# Fitting a nanobody to a bacterial toxin

The nanobody in this study covers a mixed surface on a bacterial toxin. Hydrophobic side chains from a helix and several strands form its center, with polar and charged loops around the edge.

Toxin sequence: MIVWDEKKNIKLKLERNISFETVSDIILNKQYLDILDNPSRADQNLFVIEVNKYIYAVPFIIDKESNIVLKTIFPSRKLNKKYGGKND

Starting nanobody (VHH): QVQLQESGGGLVQAGGSLRLSCAASGSLSSIDWLGWYRQAPGKEREQVAGIFSGGVTLYADSVKGRFTISRDNDTVYLQMNSLKPEDTAVYYCAALQFSLTYGGYVTNYWGQGTQVTVSS

A model of the two together, with the target as the first chain:
Amino acid sequence: MIVWDEKKNIKLKLERNISFETVSDIILNKQYLDILDNPSRADQNLFVIEVNKYIYAVPFIIDKESNIVLKTIFPSRKLNKKYGGKND
Amino acid sequence: QVQLQESGGGLVQAGGSLRLSCAASGSLSSIDWLGWYRQAPGKEREQVAGIFSGGVTLYADSVKGRFTISRDNDTVYLQMNSLKPEDTAVYYCAALQFSLTYGGYVTNYWGQGTQVTVSS
Repeated sequence: MIVWDEKKNIKLKLERNISFETVSDIILNKQYLDILDNPSRADQNLFVIEVNKYIYAVPFIIDKESNIVLKTIFPSRKLNKKYGGKND
Repeated sequence: QVQLQESGGGLVQAGGSLRLSCAASGSLSSIDWLGWYRQAPGKEREQVAGIFSGGVTLYADSVKGRFTISRDNDTVYLQMNSLKPEDTAVYYCAALQFSLTYGGYVTNYWGQGTQVTVSS
């Protein structure tokens, strides 16, 4: 399954206008741009996704029951330069 | 349905090597992640190594530098070098498959396990 902390999800909706539901749909449709190592957390990987023409990183783990656990969603200027096309 | 078939387990002396294989069959859909778990008697199951279809890997700290996971389509291998008695466990292959049916979901599959025994 793809799972997450709903308290974190509510915070993301309020603070960043993005949700784990949106990210989960992108992942399940295989519309993520890449999967990377997480340089800040060796125990995690990152999905690279595009939402509304901006690039986000989504740290995740695969747990001991083989669930995908989404940790957070953050915008990334560095990844946007690498994966995003500039609109200007 | 996906079926997972493990092979390559056995008895080996400490310092030796084994190569585990796991072949996925059944569904024509690609498998998005393949990995190895292990469970020793009286311990919780732990993830050993995993690999995504794009080649990104992750290893448990206890096996880094000694174990190598690799993937050829829907077959995954675990090369286990410099084996220690602490590596004795039943090793399980696991797979994740993303499905778009009726709103999408992740399906997980498990093999039956193969015994690895490392004697001192």

Residues are numbered sequentially along each chain, without an antibody numbering scheme. All structures and effects on binding described here come from computation, not experiment. Every mutation is in the nanobody, and each mutant is compared with the parent sequence, the best design up to that point.

## 1. F52->I and L100->F

In CDR2, F52 rests against toxin I35, F60 and I62, while L100 in CDR3 lies on toxin L28 and N29. Together, the mutations are expected to reduce affinity sharply. No reliable binding arrangement emerges. Isoleucine may fill the hydrophobic patch less well than a ring, or phenylalanine may crowd position 100.

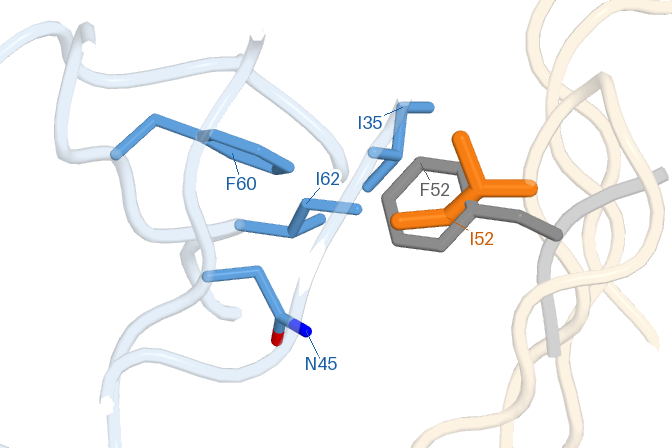
F52->I beside toxin I35, N45, F60 and I62, with the old side chain gray, the new one orange and toxin residues blue. Only one of the repeated predictions is pictured each time, with dashes for its possible hydrogen bonds; the text counts only contacts that most of the models share.

## 2. V106->I and N108->S

Both positions are in CDR3. V106 contacts toxin M1 and I2, and N108 hydrogen-bonds to toxin S66 and the E65 backbone. Predicted affinity stays about level, so the parent sequence is kept. I106 reaches toxin I2, L28 and I68, but the shorter S108 only grazes S66. New packing may offset the lost hydrogen bonds.

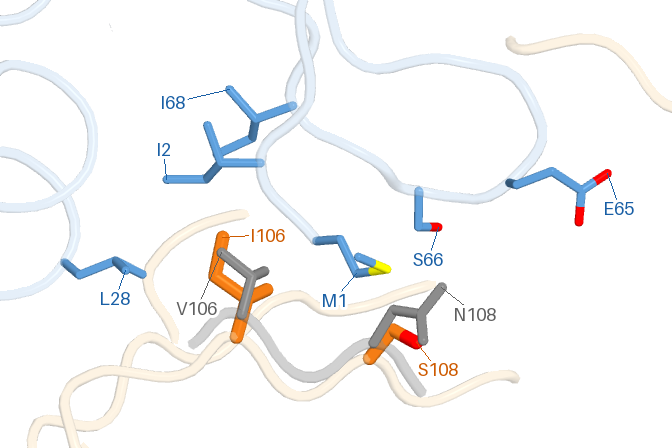
V106->I and N108->S with toxin M1, I2, L28, E65, S66 and I68.

## 3. D32->K and L96->M

D32 in CDR1 forms a salt bridge with toxin K30, and L96 in CDR3 nestles against toxin I62, S66 and I68. The modelled interaction gets much weaker, and the nanobody cannot be placed with confidence. Setting one lysine opposite another is the likelier cause, though methionine may contribute.

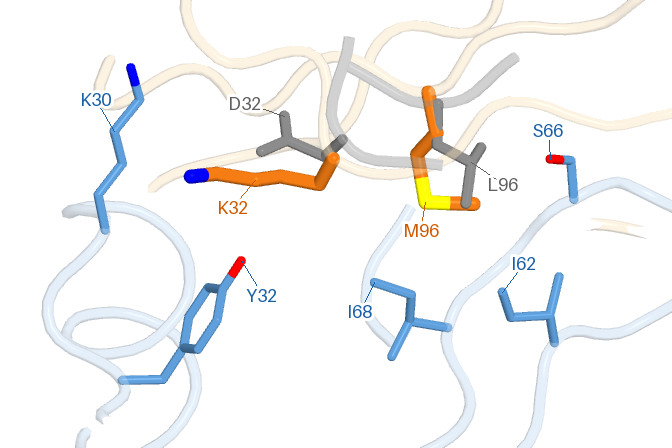
L96->M and D32->K with toxin K30, Y32, I62, S66 and I68.

## 4. G54->N and L58->S

Within CDR2, G54 has no lasting contact, while L58 leans on toxin D43. This pair is expected to enhance affinity and enters the parent sequence. N54 hydrogen-bonds to toxin D34 and the I35 backbone, and S58 just brushes toxin N45. Nanobody Q47 also gains a hydrogen bond to the toxin I62 backbone. An amide plausibly suits the exposed polar groups of this strand, although the two mutations' effects cannot be separated.

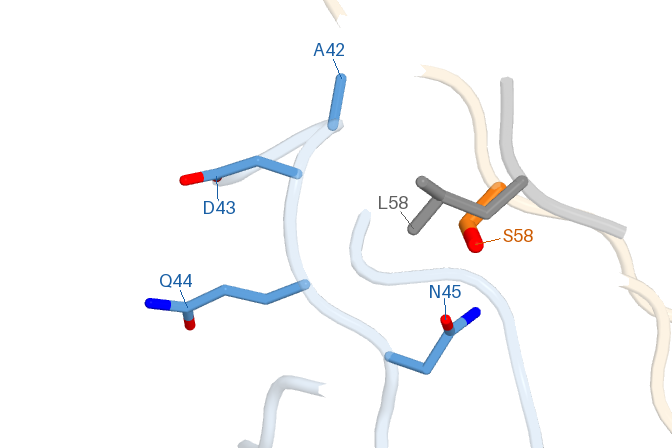
L58->S near toxin A42, D43, Q44 and N45.

## 5. F52->N, F98->L and G104->P

F52 now covers toxin I35, N45, F60 and I62. In CDR3, F98 sits among toxin I27, K30, Y32 and I68, and G104 skims toxin L28. Predicted affinity falls steeply, with no dependable model of the complex. Removing both rings probably strips away central packing, and proline could also distort the loop.

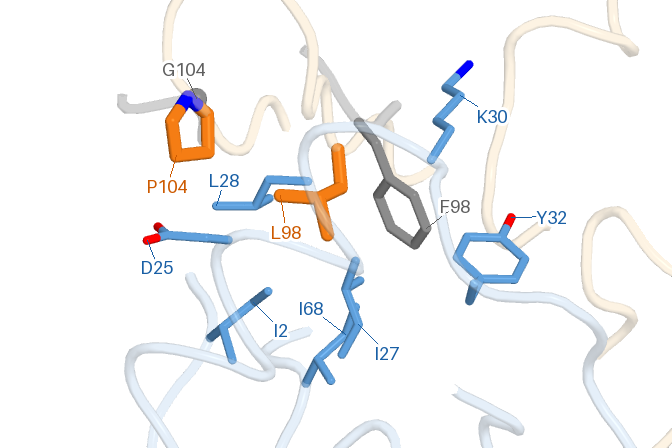
F98->L and G104->P, laid onto the parent's pose, with toxin I2, D25, I27, L28, K30, Y32 and I68.

## 6. G104->N and T107->D

G104 makes only glancing contact with toxin L28, and T107, also in CDR3, has no steady partner. The modelled interaction is essentially unchanged, and neither mutation is retained. N104 settles against L28, D107 stays unengaged, and nanobody N108 loses its hydrogen bond to toxin S66. These small shifts may cancel out.

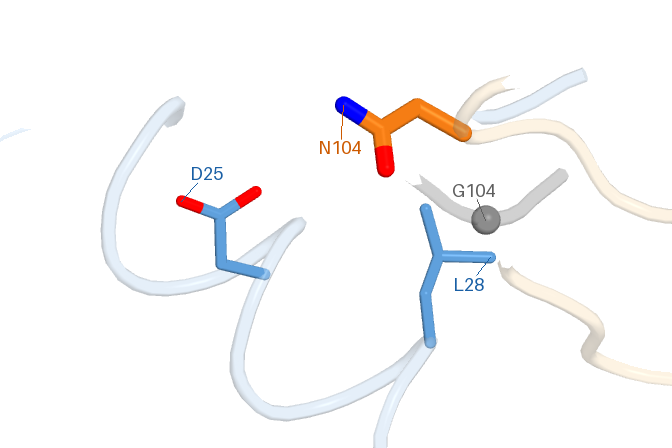
G104->N next to toxin D25 and L28.

## 7. S30->G, S99->T and L100->P

S30 in CDR1 lightly touches toxin K30. In CDR3, S99 grazes toxin L28, and L100 now lies against toxin N29 and K30. The modelled interaction gets stronger, and all three mutations are carried forward. The G30 backbone hydrogen-bonds to K30, T99 remains peripheral, and P100 rests on N29. Nanobody F98 also gains contact with L28. Proline may steady the loop around F98, but the gain belongs to the set.

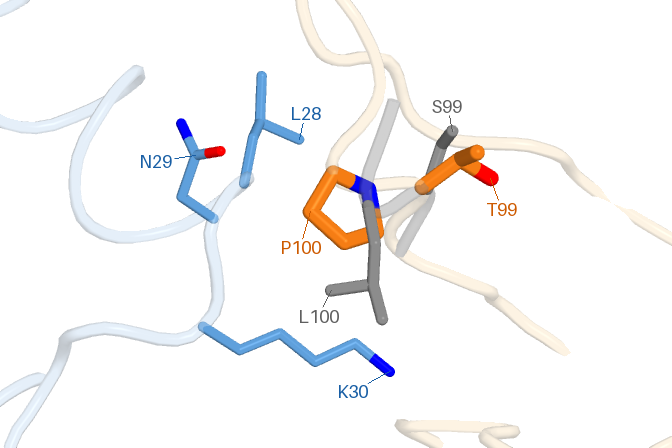
L100->P and S99->T beside toxin L28, N29 and K30.

## 8. G104->E, Y105->F and N108->Y

G104 and its CDR3 neighbor Y105 both skim toxin L28, while N108 hydrogen-bonds to toxin S66, including its backbone. A large loss of affinity is expected, and the mutant finds no convincing position on the toxin. Since serine was tolerated at 108 in mutant 2, tyrosine's bulk is a better suspect than the lost hydrogen bonds alone. The new charge at 104 could matter too.

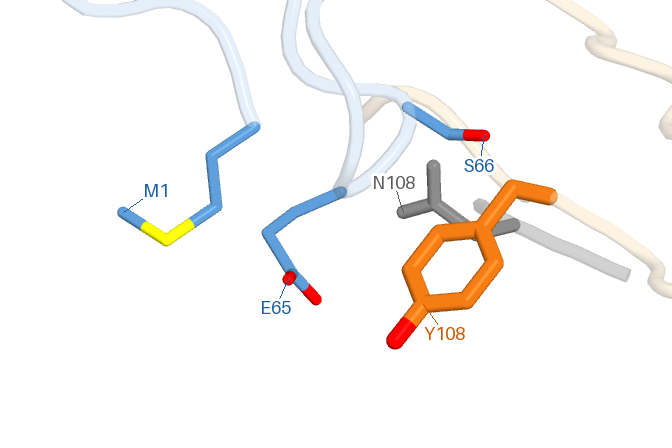
N108->Y with toxin M1, E65 and S66.

## 9. T99->I and P100->D

T99 scarcely reaches toxin L28, and P100 sits on toxin N29. These mutations are expected to reduce affinity, so the parent sequence stands. The new residues keep the same partners, but nanobody F98 loses L28, and the hydrogen bonds from nanobody G30 to toxin K30 and from nanobody N108 to the toxin S66 backbone disappear. Without proline, the loop may hold its shape less well.

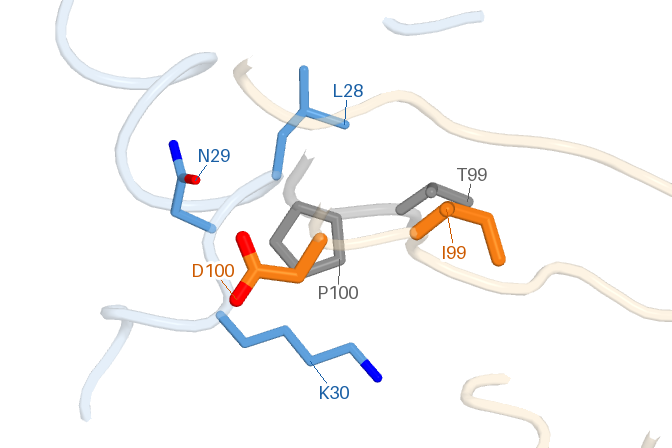
P100->D and T99->I alongside toxin L28, N29 and K30.

## 10. V56->A

V56 in CDR2 has only faint contacts with toxin I35, D37 and N45. With alanine, the modelled interaction gets stronger, and this mutant becomes the parent sequence. A56 fits against toxin I35 and L36, the backbone of nanobody T57 hydrogen-bonds to toxin D37 and N45, and nanobody S58 meets toxin D43. The smaller side chain seems to let CDR2 move closer, outweighing hydrogen bonds lost at nanobody G30 and N108.

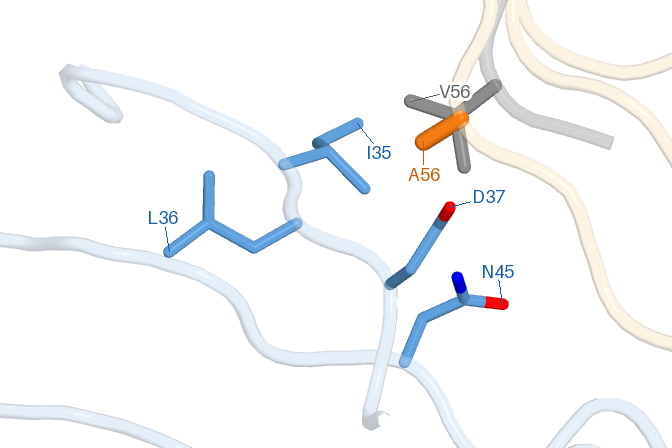
V56->A with toxin I35, L36, D37 and N45.

## 11. T101->R

T101 in CDR3 makes no persistent contact with the toxin. Arginine leaves predicted affinity much as it was and is not adopted. R101 finds no partner either, which suggests that this position faces solvent.

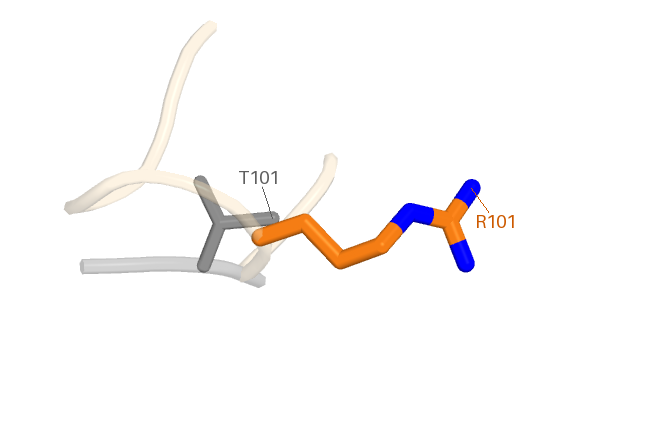
T101->R, with no toxin residue near enough to be drawn.

## 12. F52->I and N54->P

F52 spans toxin I35, N45, F60 and I62, and N54 hydrogen-bonds to toxin D34 and the I35 backbone. The pair is expected to reduce affinity greatly. I52 contacts toxin I35, F47 and F60 but misses I62. P54 touches I35 yet cannot donate hydrogen bonds, and nanobody F98 slips off toxin K30 and Y32. Disturbing CDR2 may therefore unseat CDR3 as well.

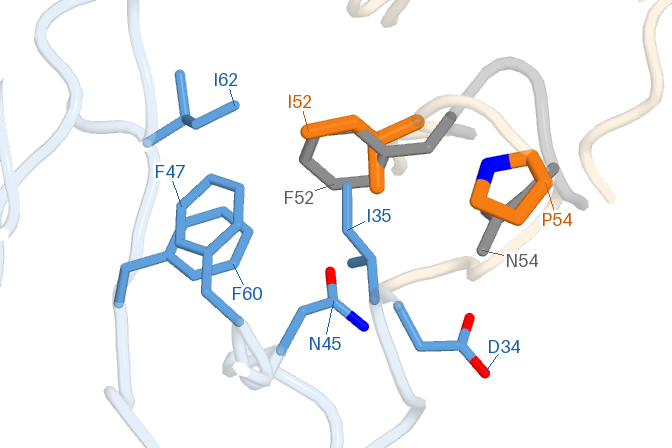
F52->I and N54->P among toxin D34, I35, N45, F47, F60 and I62.

## 13. G103->P and G104->Y

In CDR3, G103 has no stable contact and G104 only brushes toxin L28. The two mutations are expected to enhance affinity, and both join the parent sequence. Y104 packs against toxin W4, E21 and S24 and forms a backbone-to-backbone hydrogen bond with toxin I2. P103 grazes L28, while nanobody P100 gains L28 and nanobody Y105 gains toxin M1. The aromatic ring probably covers surface that glycine left bare, with proline perhaps helping to position it.

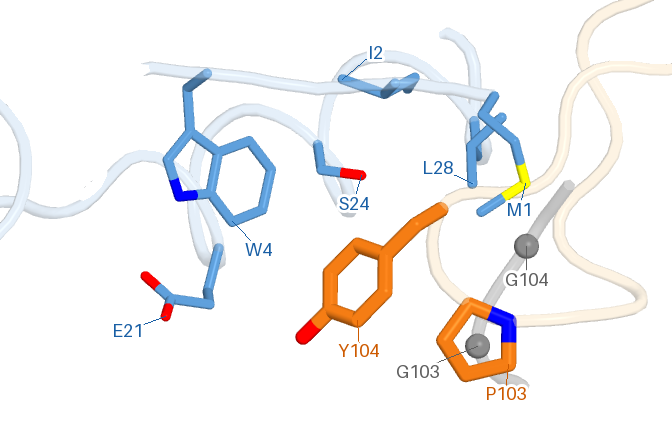
G104->Y and G103->P, with the old nanobody laid onto the new pose, near toxin M1, I2, W4, E21, S24 and L28.

## 14. S58->L, F98->D and N108->R

S58 contacts toxin D43, F98 is surrounded by toxin I27, K30, Y32, F47 and I68, and N108 hydrogen-bonds to toxin S66. The modelled interaction gets far weaker, leaving no trustworthy pose. Putting aspartate into the largely hydrophobic site of F98 is probably costly, and arginine may be too long for position 108.

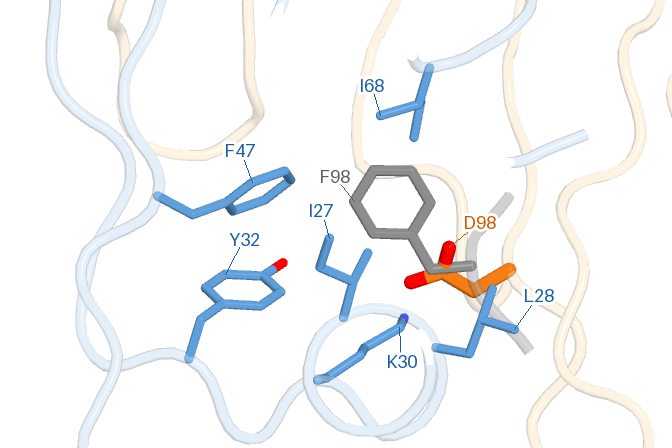
F98->D, laid onto the parent's pose, with toxin I27, L28, K30, Y32, F47 and I68.

## 15. W33->F

W33 in CDR1 lies against toxin I62. Phenylalanine is expected to reduce affinity and is not kept. F33 still contacts I62, but nanobody Y37 trades its hydrogen bond with the toxin D63 backbone for one with toxin S66, and nanobody N108 loses its own bond to S66. The larger tryptophan may hold these neighbors in place.

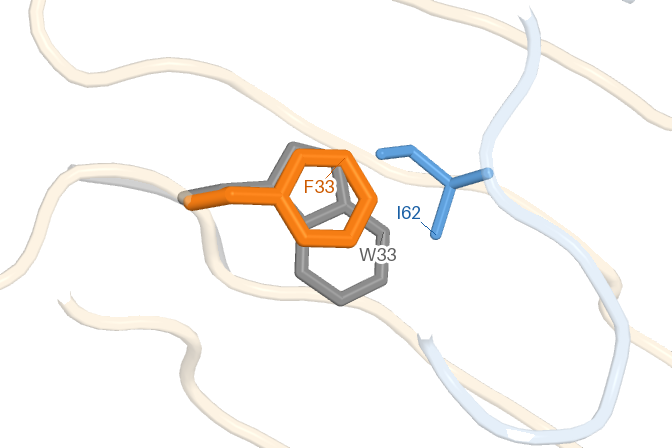
W33->F against toxin I62.

## 16. F52->R and F98->Y

F52 covers toxin I35, N45, F60 and I62, while F98 contacts toxin I27, K30, Y32, F47 and I68. Predicted affinity drops drastically, and no credible complex forms. Arginine brings charge to a hydrophobic patch, and tyrosine's hydroxyl may lack room or a partner, so either could be responsible.

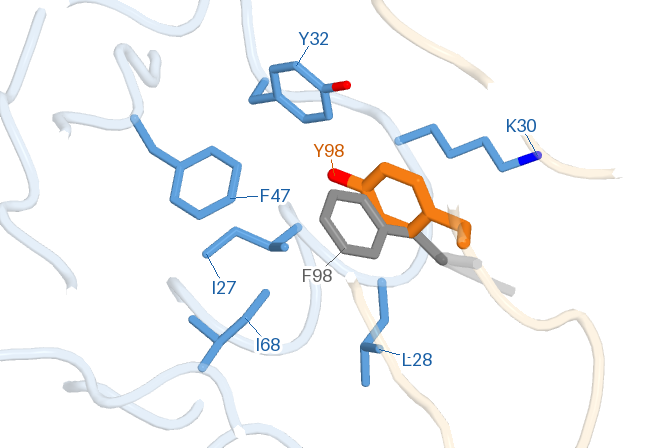
F98->Y amid toxin I27, L28, K30, Y32, F47 and I68.

## What this toxin surface favors

The best design is mutant 13, which carries S30->G, G54->N, V56->A, L58->S, S99->T, L100->P, G103->P and G104->Y. Its interface is modelled with confidence, and its predicted affinity is far higher than that of the starting nanobody.

Final nanobody: QVQLQESGGGLVQAGGSLRLSCAASGSLSGIDWLGWYRQAPGKEREQVAGIFSNGATSYADSVKGRFTISRDNDTVYLQMNSLKPEDTAVYYCAALQFTPTYPYYVTNYWGQGTQVTVSS

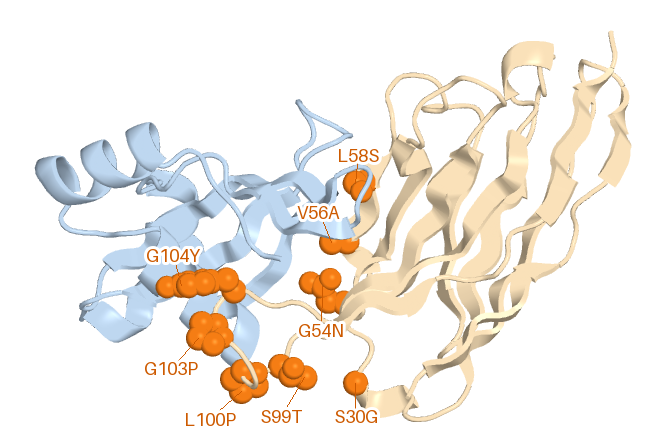
The final complex, with the toxin pale blue, the nanobody pale orange and the side chains that differ from the start as orange spheres.

The predictions favor an aromatic core: nanobody F52 on toxin I35, F60 and I62, nanobody F98 among toxin I27, Y32, F47 and I68, and nanobody W33 on toxin I62. Every mutant replacing either phenylalanine fares far worse, though always with other mutations present. Tryptophan's advantage over phenylalanine at 33 is shown in isolation.

Around that core, the models favor polar partners. Nanobody D32 and E44 form salt bridges with toxin K30 and K64, respectively, and nanobody Y37 and N108 hydrogen-bond to the toxin D63 backbone and toxin S66. CDR2 does best with a small residue at 56, which brings its backbone to the toxin, and with asparagine at 54 paired with serine at 58. In CDR3, the favored combination has prolines at 100 and 103 and a tyrosine at 104 reaching toxin W4.

The predictions argue against shrinking the core rings or making them polar, placing positive charge opposite toxin K30, and, more tentatively, adding bulk at nanobody position 108. Changing a side chain that has no partner, as at 101, offers little expected benefit unless the new one reaches the toxin.